Scientist: The target is an ABM domain-containing protein from Betaproteobacteria, possibly just one domain of it.
Its sequence: MNPINVIITFEAKPERASAFAQLMQQVKQSLPSADGCRGVRLYGHGDNVCMFTLVESWESRSKHEAHIAGVVSSGAWDTMAAELAGAPVSSYCNEL
The starting design, a 90-residue minibinder: MSRREIARRLVRRIVPRLRRIAREAGNRENARAIARVLKAMQMIFQTYKGPNSLRLFRSILRELARKAGERERRAIEEILEELEKVMEER
Where is the site?

Colleague: The binder's second and third helices lie against a helical stretch of the target, roughly R61 to A81, and the loop and strand running on to Y92. All structures and outcomes here are computed, with nothing measured at the bench. Each round alters the working design, which is replaced only when the prediction improves.

Scientist: Round one swaps the binder's loop residue Y48, which touches the target's H64, S90 and Y92. Gain, loss or no change from Y48P?

Colleague: A large predicted loss. Proline makes no steady contact, and binder residues Q46, T47 and N52 lose contacts too, although P51 reaches the target's Y92. Removing the ring and constraining the loop probably both contribute.

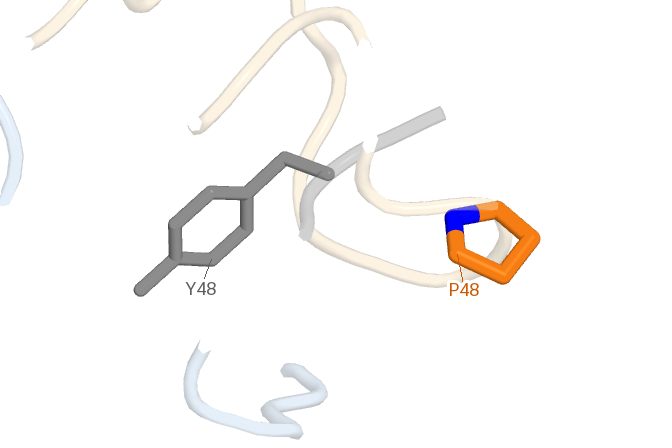
Y48P with the old binder laid onto the new pose, old side chain gray and new orange, with no target residue (blue in other close-ups) near enough to draw. The close-ups each come from a single predicted structure, whose polar contacts are dashed; the text follows the consensus of the predictions, so the two can differ.

Scientist: Binder I60, in helix 3, rests against the target's A69 and V72. Would I60Y strengthen the grip?

Colleague: No, the predicted grip is far weaker, and the binder cannot be placed reliably. Tyrosine may be too bulky and polar for that small hydrophobic patch.

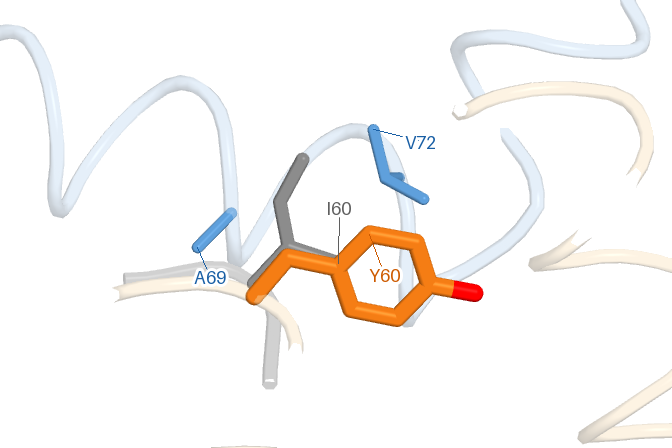
I60Y with target residues A69 and V72.

Scientist: Binder R55 forms a salt bridge with the target's E65 but also lies against the like-charged R61. Which binds more strongly, R55I or the working design?

Colleague: The working design, by prediction. Isoleucine still touches E65, and binder T47 gains a backbone hydrogen bond to the target's S90. The lost salt bridge seems to outweigh any relief from repulsion.

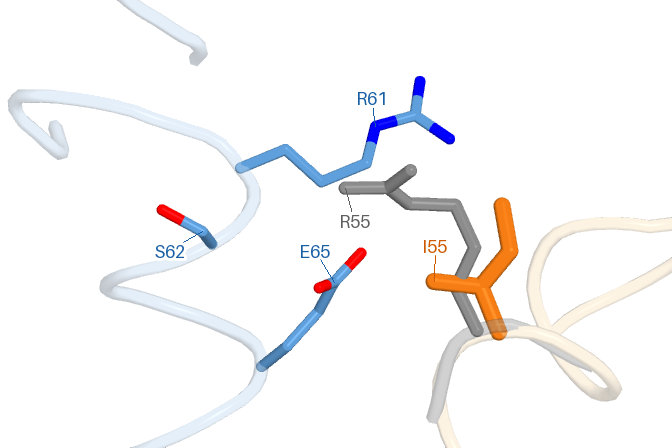
R55I with target residues R61, S62 and E65.

Scientist: Binder Y48 lies against the target's H64, S90 and Y92, while N52 hydrogen-bonds to R61 and touches Y92. Would Y48R+N52L help or hurt?

Colleague: It is predicted to hurt badly, leaving the docking uncertain. An aromatic ring and a hydrogen-bonding group vanish together, so neither swap can take the blame alone.

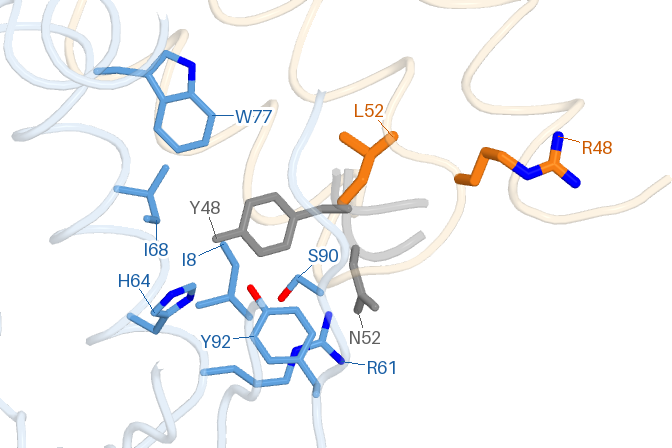
Y48R+N52L laid onto the earlier pose, with target residues including R61, H64 and Y92.

Scientist: Binder L56 nestles against the target's E65 and I68. Is L56N a gain, a loss or no change?

Colleague: A heavy computed loss, with no dependable binding position. Asparagine is near leucine in size but polar, which suggests I68 needs a well-fitted hydrophobic partner.

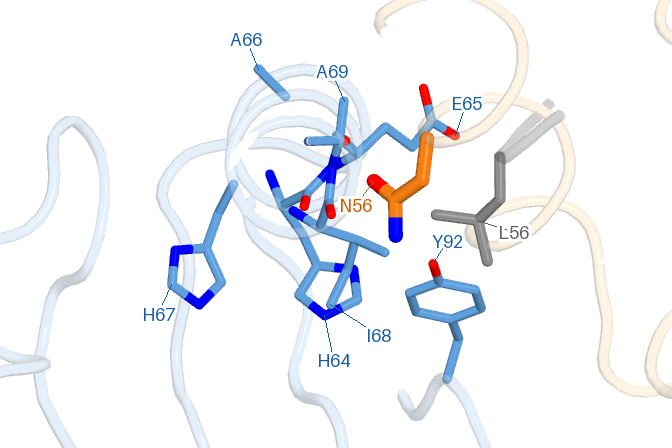
L56N laid onto the earlier pose, with target residues including E65 and I68.

Scientist: Binder M43, in helix 2, touches the target's W77, A81, A87 and P88. Would M43W tighten the hold?

Colleague: Yes, predicted binding strengthens, and this becomes the working design. Tryptophan keeps those partners and adds L84 and G86, so its broad ring probably fills the hydrophobic hollow better. Binder T47 and S59 gain hydrogen bonds to the backbone of the target's S90 and E65, respectively, while A40 loses touch with W77.

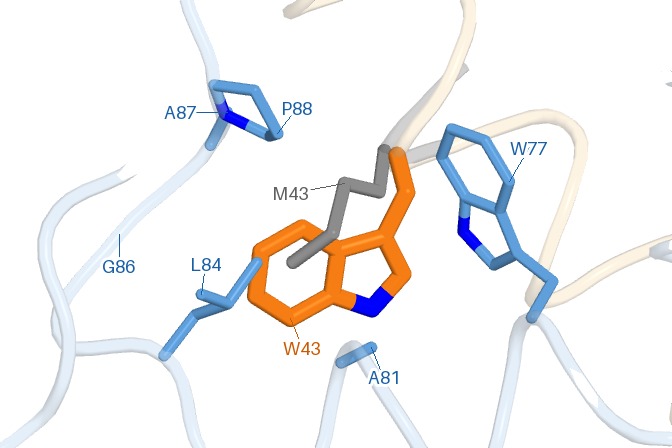
M43W with target residues W77, A81, L84, G86, A87 and P88.

Scientist: Binder R55 pairs with the target's E65, and L56 meets E65 and I68. How does R55Y+L56W rank against the working design?

Colleague: Far lower in predicted binding, with no trustworthy placement. The salt bridge cannot form, and the rings may crowd the target's helix, but their effects can't be separated.

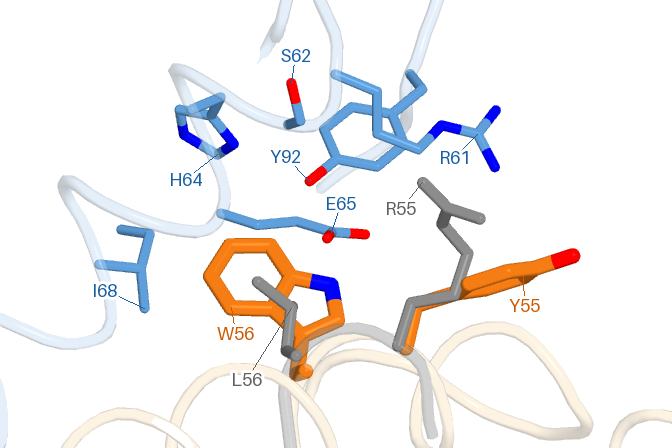
R55Y+L56W with target residues including R61, E65 and I68.

Scientist: Binder S59 sits against the target's E65 and hydrogen-bonds to its backbone. Does S59Q help or hurt?

Colleague: It hurts, in the prediction. Glutamine touches E65, A66 and A69 but loses the hydrogen bond. A short hydroxyl side chain apparently suits this close approach between helices.

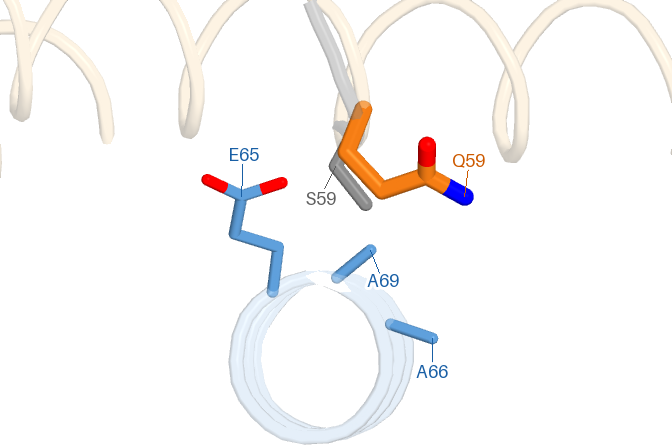
S59Q with target residues E65, A66 and A69.

Scientist: Binder T47 touches the target's P88 and makes a backbone-to-backbone hydrogen bond with S90. Gain, loss or no change from T47S?

Colleague: Essentially no predicted change, so threonine stays. Serine keeps both interactions and adds hydrogen bonds to S90 and the P88 backbone. Binder A40 regains the target's W77, while Y48 loses H64; these shifts may cancel.

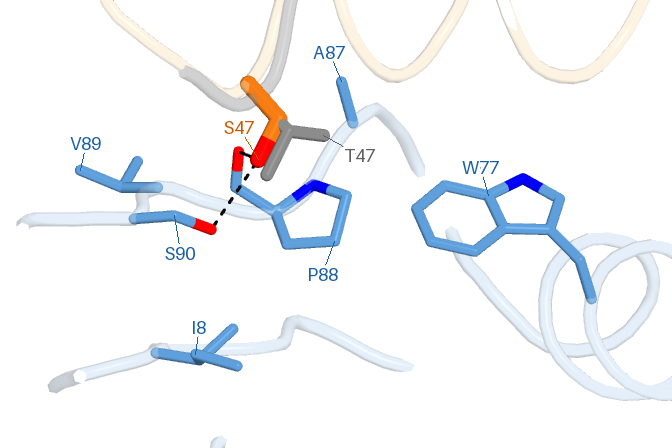
T47S with target residues including P88 and S90.

Scientist: Binder Q46 leans on the target's A87, beside T47's contacts with P88 and S90. Would Q46E+T47S strengthen the grip?

Colleague: No, predicted binding stays roughly where it was, and neither swap is kept. Serine bonds as before, and glutamate only grazes A87. Binder N52 and R55 gain hydrogen bonds, while W43 loses the target's W77. Since T47S alone was also neutral, Q46 seems to contribute little.

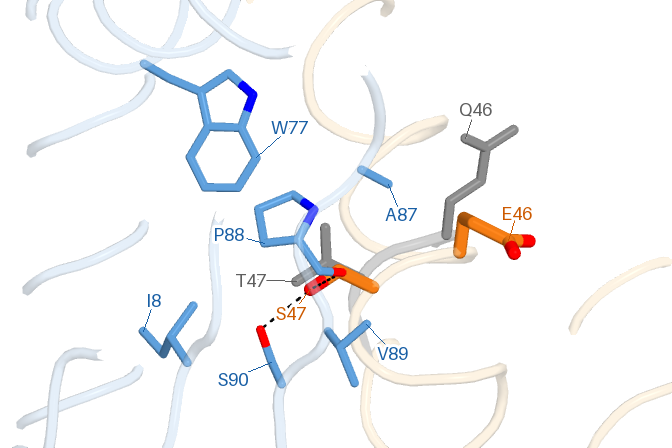
Q46E+T47S with target residues including A87, P88 and S90.

Scientist: Binder W43 spans the target's W77, A81, L84, G86, A87 and P88. Which binds more strongly, W43L or the working design?

Colleague: The working design is expected to. Leucine misses L84 and G86, as methionine did, though binder A40 recovers W77. That supports the idea that this hollow rewards a large ring.

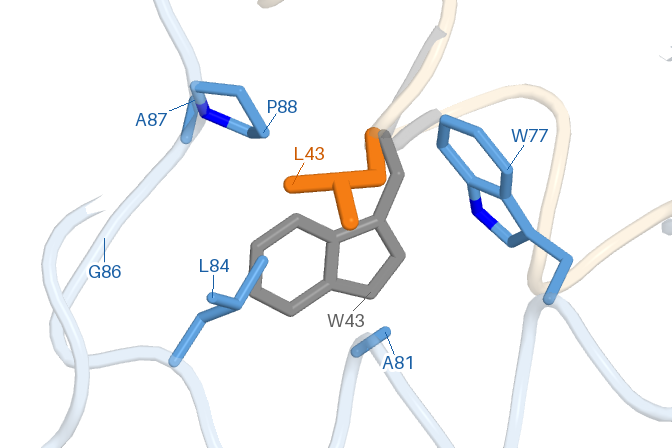
W43L with target residues W77, A81, L84, G86, A87 and P88.

Scientist: Binder R12, in helix 1, has no steady target contact; N52 hydrogen-bonds to the target's R61 and touches Y92. Would R12E+N52D help or hurt?

Colleague: It is predicted to help, and both swaps join the working design. Aspartate forms a salt bridge with R61 and keeps Y92, while E12 stays out of contact. The new charge pair is a plausible cause, but neither swap appears alone, so the credit is uncertain.

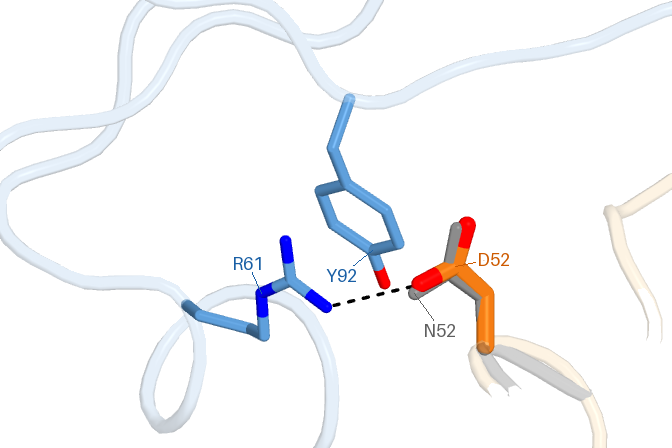
N52D with target residues R61 and Y92.

Scientist: Binder A40 touches the target's V72, and I44 touches W77. Gain, loss or no change from A40V+I44L?

Colleague: A steep predicted loss, with the binder's position in doubt. Both swaps stay hydrophobic, so added bulk at 40, altered branching at 44, or both may spoil a snug fit.

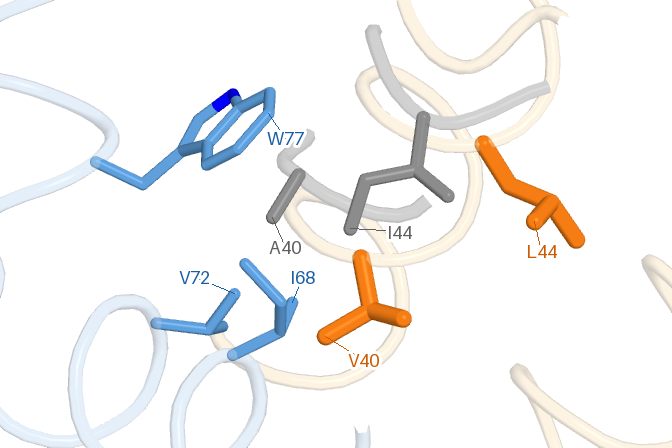
A40V+I44L laid onto the earlier pose, with target residues I68, V72 and W77.

Scientist: Binder L56 covers the target's E65 and I68, and I60 covers A69 and V72. Would L56V+I60N firm up the hold?

Colleague: No, modelled binding weakens sharply. Valine keeps only I68, and asparagine meets the same partners as isoleucine, but with a polar group. Hydrophobic burial probably suffers, despite new contacts from binder R36 and K39 to the target's G75 and D78.

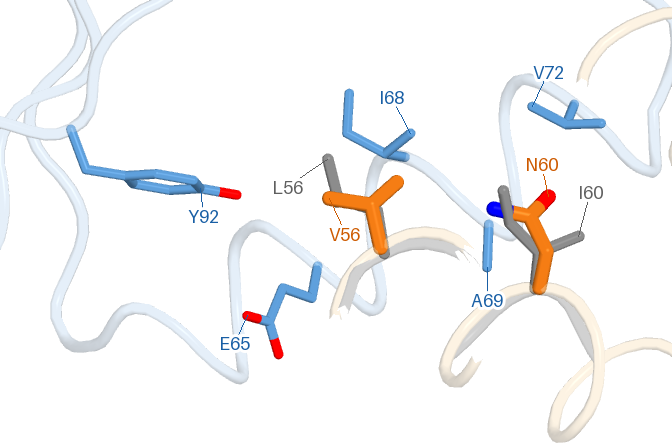
L56V+I60N with target residues including E65, I68, A69 and V72.

Scientist: Binder A40 abuts the target's V72, and S59 now hydrogen-bonds to the backbone of E65 and A66. Where does A40M+S59E rank against the working design?

Colleague: Far below it in the prediction, without a credible docking. Methionine may crowd V72, and glutamate would bring negative charge beside E65; either could be responsible.

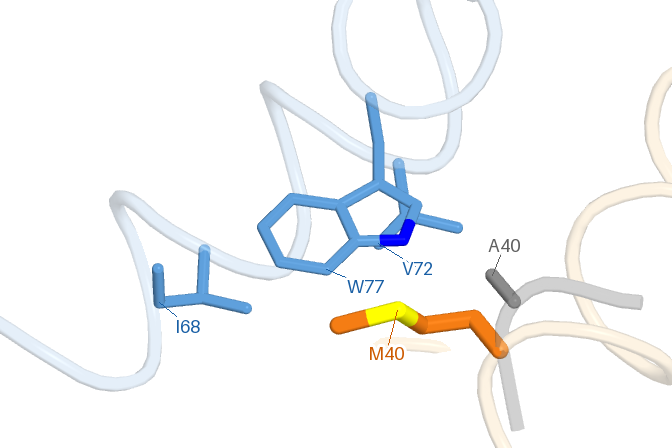
A40M with target residues I68, V72 and W77.

Scientist: Binder R36 hydrogen-bonds to the backbone of the target's S73, and L56 sits against E65 and I68. Does R36T+L56A help or hurt?

Colleague: The prediction is that it hurts greatly. The binder shifts, with threonine just brushing V72 and alanine just brushing E65. Binder W43 trades the target's A81 and L84 for I68, A40 leaves V72, and K39 gains a salt bridge with D78. The shorter side chains may no longer hold the helices in register.

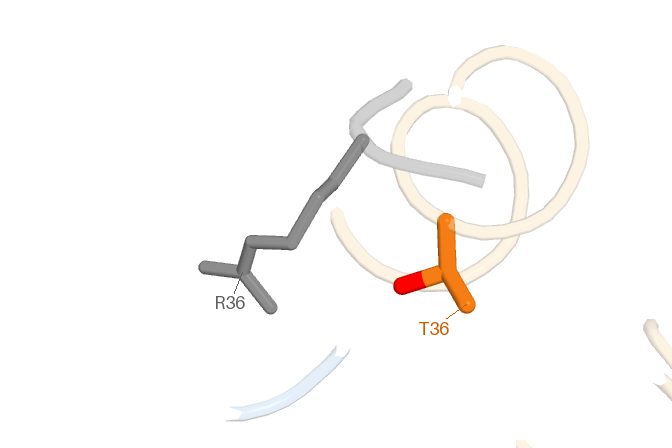
R36T with the old binder laid onto the new pose and no target residue near enough to draw.

Scientist: Binder T47 meets the target's P88 and S90, and E63 touches A69. Gain, loss or no change from T47D+E63Q?

Colleague: A large computed loss, and no reliable complex. Aspartate may bury a charge where threonine and serine both fit, though E63Q could also contribute.

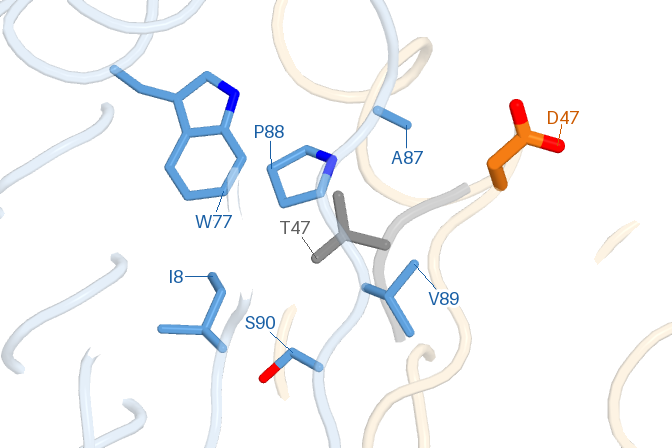
T47D laid onto the earlier pose, with target residues including P88 and S90.

Scientist: Binder R36 bonds to the target's S73 backbone, and I44 rests against W77. Would R36M+I44E strengthen the grip?

Colleague: No, the expected grip is much weaker and the placement uncertain. Methionine's side chain cannot donate that hydrogen bond, and glutamate would put charge against an aromatic surface. Both may matter.

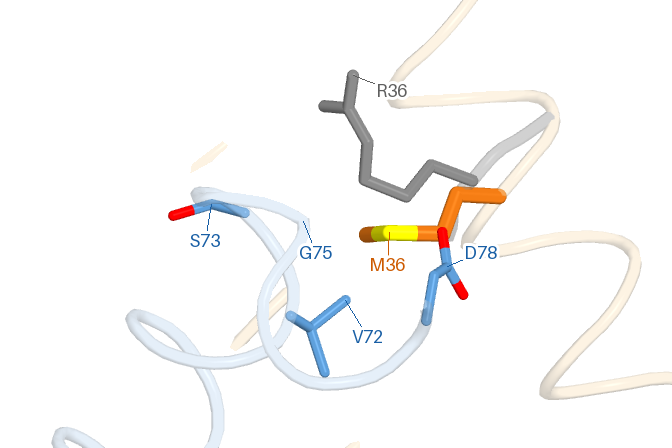
R36M laid onto the earlier pose, with target residues V72, S73, G75 and D78.

Scientist: Which design comes out best overall?

Colleague: The one carrying R12E+M43W+N52D. It is predicted to bind far better than the start, with a confidently modelled interface.
Its sequence: MSRREIARRLVERIVPRLRRIAREAGNRENARAIARVLKAMQWIFQTYKGPDSLRLFRSILRELARKAGERERRAIEEILEELEKVMEER

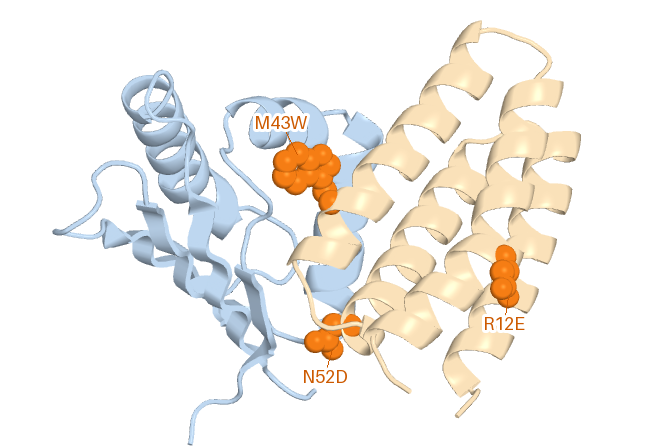
The final complex, target pale blue and binder pale orange, with side chains that differ from the start as orange spheres.

Scientist: So what does this target want from a binder?

Colleague: The predictions favor a closely fitted hydrophobic core. That means tryptophan at binder position 43, reaching from the target's W77 to L84 and P88, tyrosine at 48 against H64 and Y92, leucine at 56 against I68, and isoleucine at 60 against A69 and V72. Around it, they favor arginine at 55 for the target's E65, serine at 59 for the helix backbone, and threonine or serine at 47 beside S90.

Aspartate at 52, opposite the target's R61, looks useful, as does keeping binder R36, A40 and I44, though that evidence comes only from paired swaps. The predictions argue against proline at 48, a polar residue at 56, a bulky ring at 60, a longer side chain at 59, and shrinking the tryptophan at 43.